Varying a minibinder against a Pseudomonas DNA-binding protein

The surface this binder covers is mostly helical, a stretch of leucines with polar and charged side chains among and around them. It belongs to our target, a DNA-binding protein from Pseudomonas, and the binder is a helical miniprotein of 91 residues.

Target sequence: MELSKAVGAALKEIRESKGLTQEDFVGVSGRTYLSEIERGLKSPTLEKLDQLAARMGVHPLELLVVCYAKRGALSQEEVVKLLLERLNVRMGKIT

Starting binder: MDWEVIKQFLALVAFAIAVAKSPELSDEELVRKLEEGKRVARALGEAFLEEAGGDPEARRDIRILTRWTVDFFDRALEEGRRLREERRRRQ

Co-folded model of the target and the binder:
């Protein structure tokens, strides 16, 4: 799945799980723009993602984990496991 | 934003989750590991800022990701402390 589509799918999934409609984002994003983001037609900035995540009551990094899982067709548990494997290499380089 | 950069910060998020969920760690070990993770997150951010040079949008995104990651570690610490305090109360 392309990155822009993964971001949109993650946003839609979380929004719907919270029982929110696109109209509940007044003041953060217009409904048309949010619809385009959710369809993968627009790519929001990290600043916009921060605002959207705050409106949904989730941490923005939680949103990005969901995005990564959808991009790779992996479960969120599989994503966490893969990331921990990569971390072992990076921690040795940084520390 | 570069997805490879995002993945590096997400690896630290995964580490924080694993530490917070490790029942064998003492309160002191939990704090030490999560504080070390925050130091690593800040160091990672500085390294990416050096690589970004003068690109203002890239630098802004790196600072945001660093801040989000450090905040996530603080939340993981608070949750870990809360669960341990709850366990003590029930004994």
């Amino acid at each position: 799945m392309e990155l822009s589509k993964a971001v949109g799918a993650a946003l839609k999934e979380i929004r719907e799980s919270k029982g929110l409609t696109q109209e509940d984002f007044v003041g953060v994003s217009g409904r048309t723009y949010l619809s385009e983001i959710e369809r993968g037609l627009k790519s929001p900035t990290l600043e916009k993602l921060d605002q959207l995540a705050a409106r949904m009551g989730v941490h923005p990094l939680e949103l990005l984990v969901v995005c990564y899982a959808k991009r790779g067709a992996l479960s969120q548990e599989e994503v966490v496991k893969l990331l921990l494997e990569r971390l072992n290499v990076r921690m040795g380089k940084i520390t | 934003m570069d997805w490879e950069v995002i993945k590096q910060f997400l690896a630290l998020v995964a580490f924080a989750i694993a530490v917070a969920k490790s029942p064998e760690l003492s309160d002191e070990e939990l704090v030490r590991k999560l504080e070390e993770g925050k130091r690593v997150a800040r160091a990672l951010g500085e390294a990416f800022l050096e690589e970004a040079g003068g690109d203002p949008e890239a630098r802004r995104d790196i600072r945001i990701l660093t801040r989000w990651t450090v905040d996530f570690f603080d939340r993981a610490l608070e949750e870990g402390r809360r669960l341990r305090e709850e366990r003590r109360r029930r004994q």

Every structure here is modelled, and every verdict on binding is computed rather than measured. Each variant makes one edit to the incumbent, the best binder so far.

1. We begin with glutamate in place of Arg39, on the binder's helix 2, where arginine has no lasting contact with the target. Is there any binding penalty? Result: None is predicted, and no bonus either, so the starting design remains the incumbent. Glutamate also finds no steady partner, which probably explains why reversing the charge matters so little.

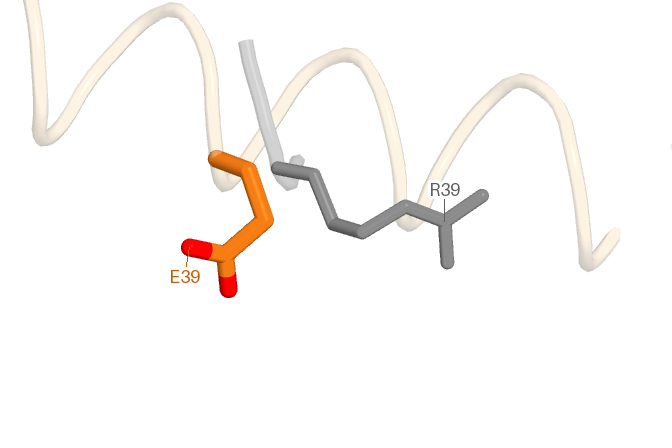
Glutamate (orange) in place of Arg39 (gray), with no target residue, otherwise shown in blue, near enough to draw. Each close-up shows one of several predicted models, with close polar atoms joined by dashes; some don't hold up in repeat predictions, and the text doesn't count them.

2. Leu10, on helix 1, rests against the target's Leu64 and Leu83. In which direction does histidine in place of Leu10 push binding? Result: Steeply downward in the prediction, and leucine stays. The binder can no longer be placed on the target with confidence. A polar ring is presumably a poor fit between these greasy side chains.

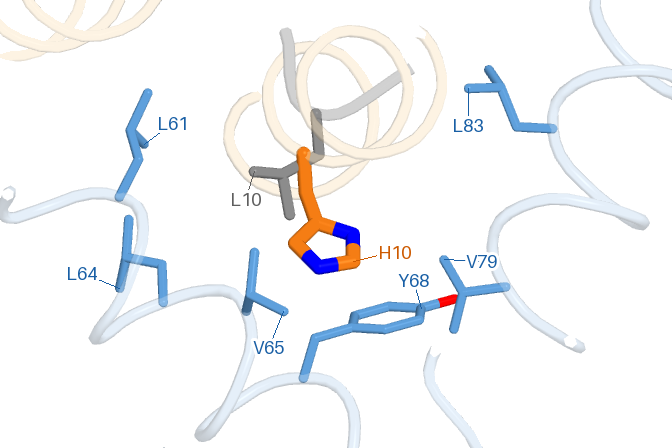
Histidine in place of Leu10, among target residues including Leu64, Tyr68 and Leu83.

3. Lys7, on helix 1, touches the target's Tyr68 and lies near its Arg86, another positive charge. Does leucine in place of Lys7 undermine what the incumbent does well? Result: No, predicted binding keeps pace, and the incumbent stands. Leucine still meets target Tyr68. Simply removing the like charge seems to gain little.

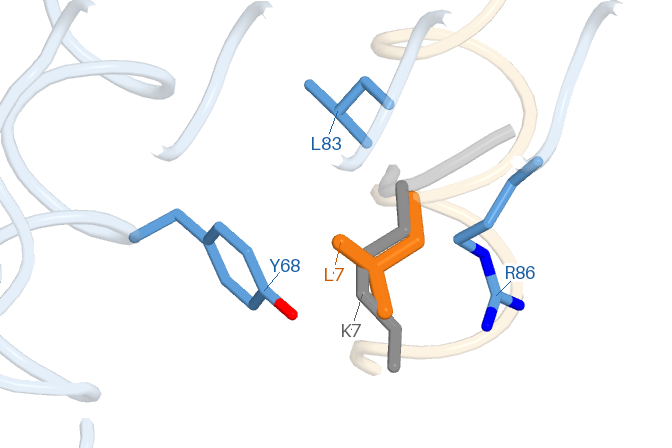
Leucine in place of Lys7, with target Tyr68, Leu83 and Arg86.

4. Phe72, on helix 3, lies against the target's His59 and Leu61. Does serine in place of Phe72 carry a penalty? Result: Yes, a large predicted one, so phenylalanine stays. No reliable bound arrangement emerges. Small, polar serine probably leaves bare the surface that the ring covers.

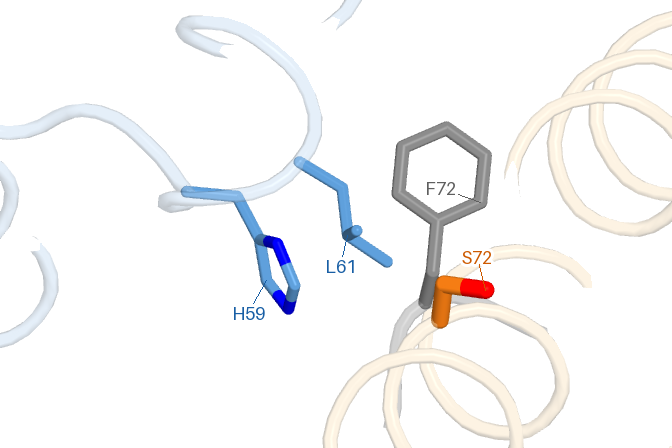
Serine in place of Phe72, with target His59 and Leu61.

5. Arg60, on helix 3, leans on the target's Glu47 and forms a salt bridge with it. Which way does lysine in place of Arg60 move binding? Result: Nowhere; the prediction stays put, as does the incumbent. Lysine preserves both contact and bridge, suggesting that either positive side chain serves.

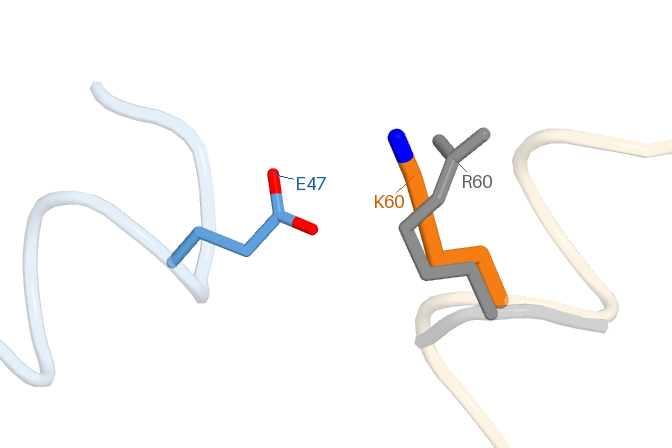
Lysine in place of Arg60, beside target Glu47.

6. Return to Lys7, against the target's Tyr68 and close to its Arg86. Does glutamate in place of Lys7 undercut the incumbent? Result: No, it builds on the incumbent's predicted binding, and the edit is carried forward. Glu7 touches both target residues, hydrogen-bonding to Tyr68 and forming a salt bridge with Arg86. Binder Leu10 now reaches that tyrosine too. Since leucine at position 7 changes little, the gain likely comes from the new attractions more than from relieved repulsion.

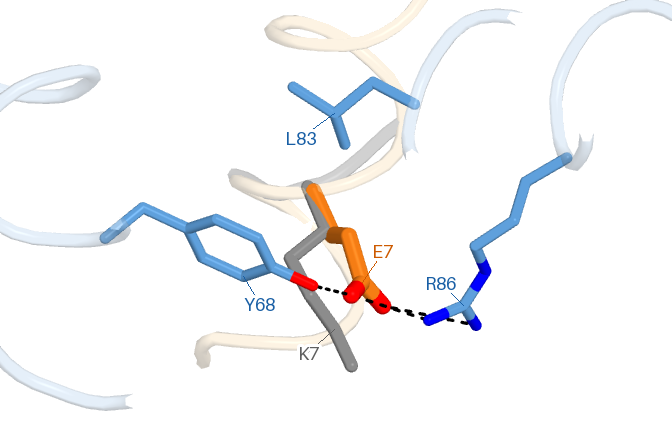
Glutamate in place of Lys7, with target Tyr68, Leu83 and Arg86.

7. Ile6, on helix 1, only grazes the target's Leu64. Is there any cost to histidine in place of Ile6? Result: Yes, predicted binding falls sharply, and isoleucine stays. Histidine has no steady target partner. Binder Met1 loses target Leu3 and binder Trp68 loses target Leu64, while binder Val40 gains target Ile94. These scattered shifts do not clearly explain so large a loss.

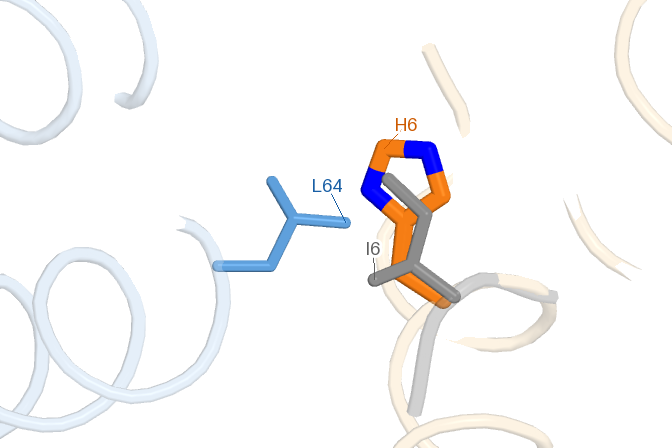
Histidine in place of Ile6, near target Leu64.

8. Ile17, farther along helix 1, just brushes the target's Val80. Where does leucine in place of Ile17 send binding? Result: Computed binding stays about level, so the edit is left behind. Leucine makes no lasting target contact, and binder Ala14 parts from target Leu83. This marginal position apparently tolerates a similar hydrophobic residue.

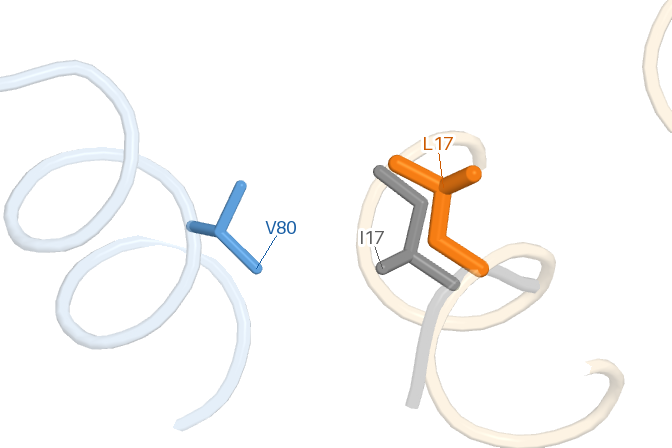
Leucine in place of Ile17, near target Val80.

9. Consider Ile6 again, with its glancing contact to target Leu64. Does phenylalanine in place of Ile6 undermine the incumbent? Result: Yes, modelled binding weakens, and isoleucine is retained. The ring reaches target Leu3, while binder Met1 loses target Leu3 and Leu46. Binder Phe72 gains target Leu61, and binder Arg75 forms a salt bridge with target Glu62. With histidine and phenylalanine both losing ground, rings may fit position 6 poorly, even when they bring new contacts.

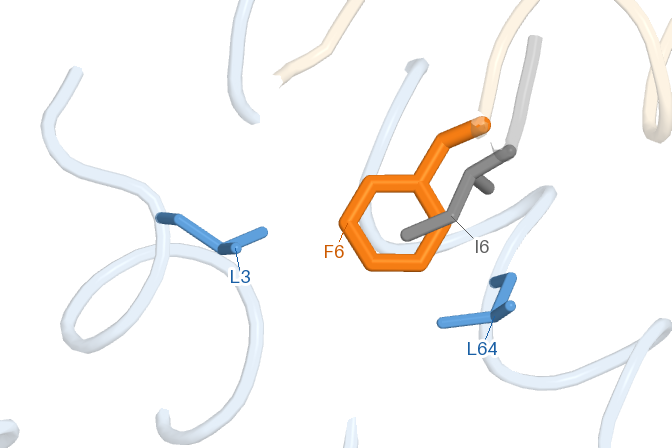
Phenylalanine in place of Ile6, with target Leu3 and Leu64.

10. In the incumbent, Phe72 sits against the target's His59. Any penalty from arginine in place of Phe72? Result: Yes, a predicted penalty, and the edit is dropped. Arginine keeps that contact and adds a salt bridge to target Glu62. Its long chain may cover some of what serine cannot, but a large hydrophobic ring seems to suit the site better than either.

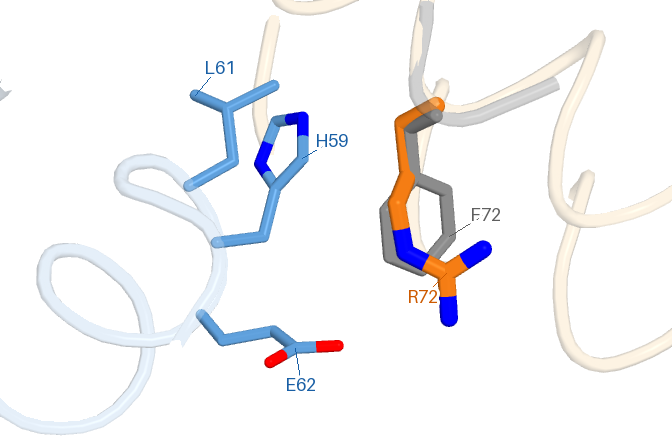
Arginine in place of Phe72, with target His59, Leu61 and Glu62.

11. Arg60 still pairs with the target's Glu47. Now that the binder carries Glu7, in which direction does lysine in place of Arg60 push binding? Result: Neither way, by prediction, so arginine remains. The salt bridge survives, again suggesting that the two are interchangeable, and binder Leu10 picks up target Val65 without evident benefit.

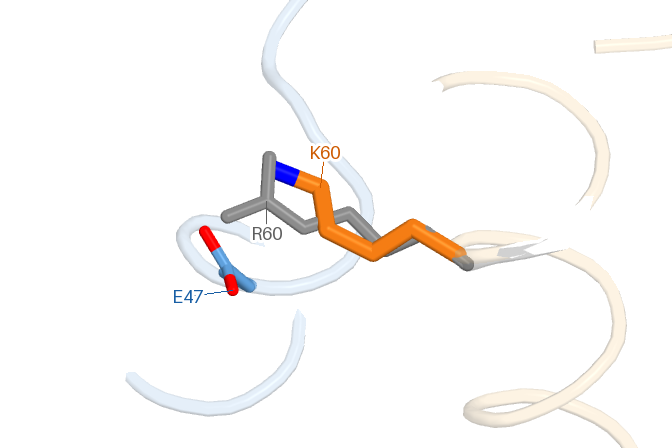
Lysine in place of Arg60, with target Glu47.

12. Glu79, on helix 3, has no regular partner on the target. Does glutamine in place of Glu79 erode the incumbent's hold? Result: No, it is expected to keep pace, and the incumbent is unchanged. Glutamine likewise stays out of the interface, so this charge probably contributes little.

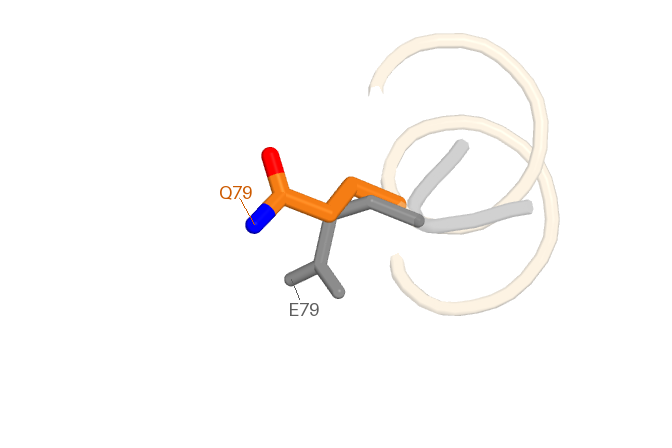
Glutamine in place of Glu79, with no target residue close enough to show.

13. Arg67, on helix 3, forms a salt bridge with the target's Asp50. Does binding pay for lysine in place of Arg67? Result: No penalty is predicted, nor any bonus, and arginine stays. The bridge disappears, along with the hydrogen bond from binder Trp68 to target Asp50. These links appear dispensable, perhaps because water can replace them.

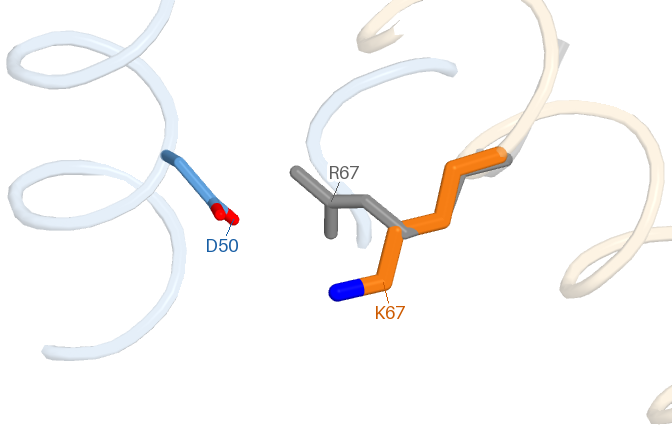
Lysine in place of Arg67, near target Asp50.

14. Asp61, on helix 3, touches the target's Leu46. Which way does methionine in place of Asp61 shift binding? Result: Downward in the model, so aspartate is kept. Methionine touches the same leucine, and the contacts do not explain the decline. A hydrophobic neighbour is no guarantee that a hydrophobic edit helps.

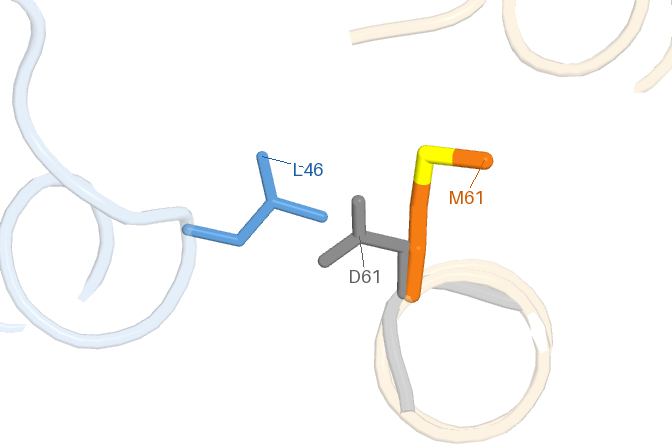
Methionine in place of Asp61, beside target Leu46.

15. Ala11, on helix 1, nestles against the target's Leu83 and Leu87. Does glutamate in place of Ala11 undermine that fit? Result: No, predicted binding improves, and this variant becomes the incumbent. Glu11 keeps both leucine contacts and forms salt bridges with target Arg86 and Arg90, while binder Phe72 regains target Leu61. Glutamate's carbon stem probably supplies the packing while its charged tip reaches the arginines.

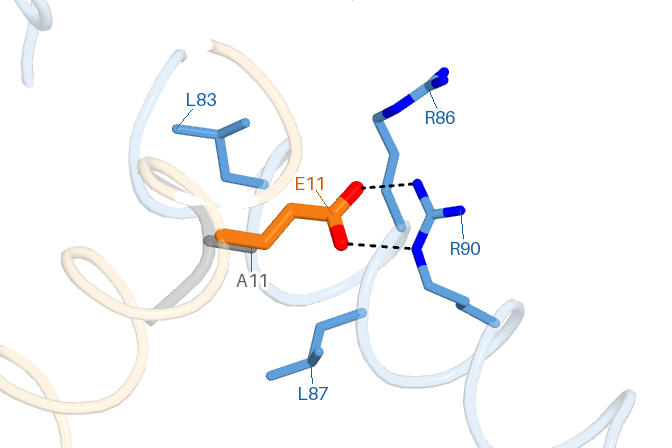
Glutamate in place of Ala11, with target Leu83, Arg86, Leu87 and Arg90.

16. Trp3, early in helix 1, spreads across the target's Leu3, Ala6, Cys67, Tyr68 and Arg71. Any binding penalty from glutamate in place of Trp3? Result: None; it is a predicted bonus, and the edit is kept. Glu3 touches target Leu3 and forms a salt bridge with target Arg71. Binder Glu4 now pairs with target Arg90, and binder Phe15 and Ile17 settle against target Leu84 and Val80, respectively. Binder Glu7 loses its hydrogen bond to target Tyr68, and binder Trp68 loses both its hydrogen bond to target Asp50 and its contact with target Leu64. Charge pairing and a small reseating of helix 1 plausibly outweigh these losses.

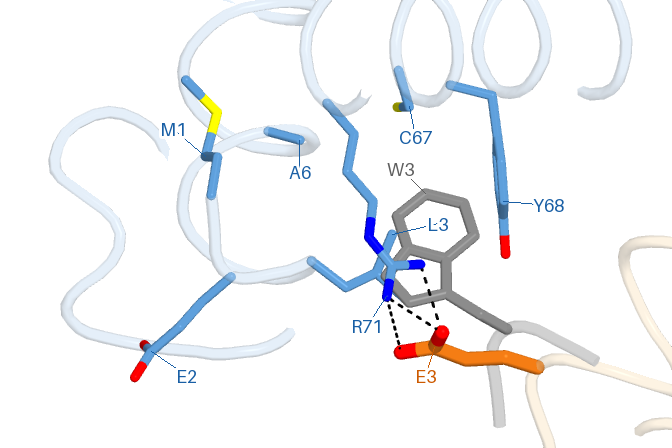
Glutamate in place of Trp3, among target residues including Leu3, Tyr68 and Arg71.

The best design overall carries glutamate in place of Trp3, Lys7 and Ala11. It is predicted to bind far better than the start, with a confidently modelled interface.

Final binder: MDEEVIEQFLELVAFAIAVAKSPELSDEELVRKLEEGKRVARALGEAFLEEAGGDPEARRDIRILTRWTVDFFDRALEEGRRLREERRRRQ

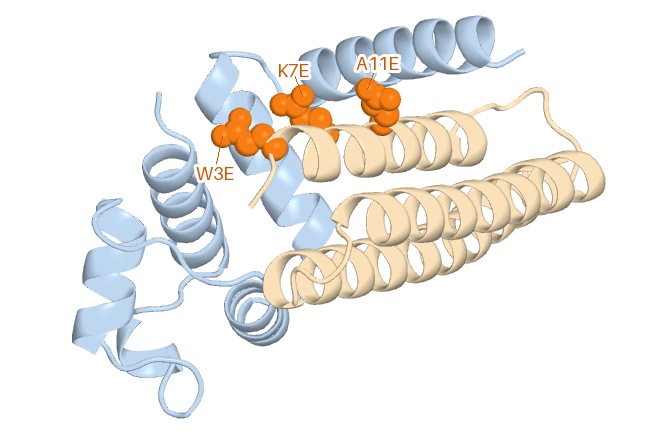
The final complex, with the target pale blue, the binder pale orange and the side chains changed from the start as orange spheres.

What, then, does this target want? The predictions favor glutamates at binder positions 3, 7 and 11, facing the target's Arg71, Arg86 and Arg90. They also favor hydrophobic anchors: binder Leu10 against target Leu64 and Leu83, and binder Phe72 against target His59 and Leu61. Binder Ala14 and Trp68 pack broadly too, although no variant tests them.

The predictions argue against polar or charged replacements for those anchors, rings at binder position 6 and methionine at binder position 61. They are indifferent to the edits tried at binder positions 17, 39, 60, 67 and 79. New salt bridges appear to pay when they reach the target's arginines and leave the hydrophobic anchors intact.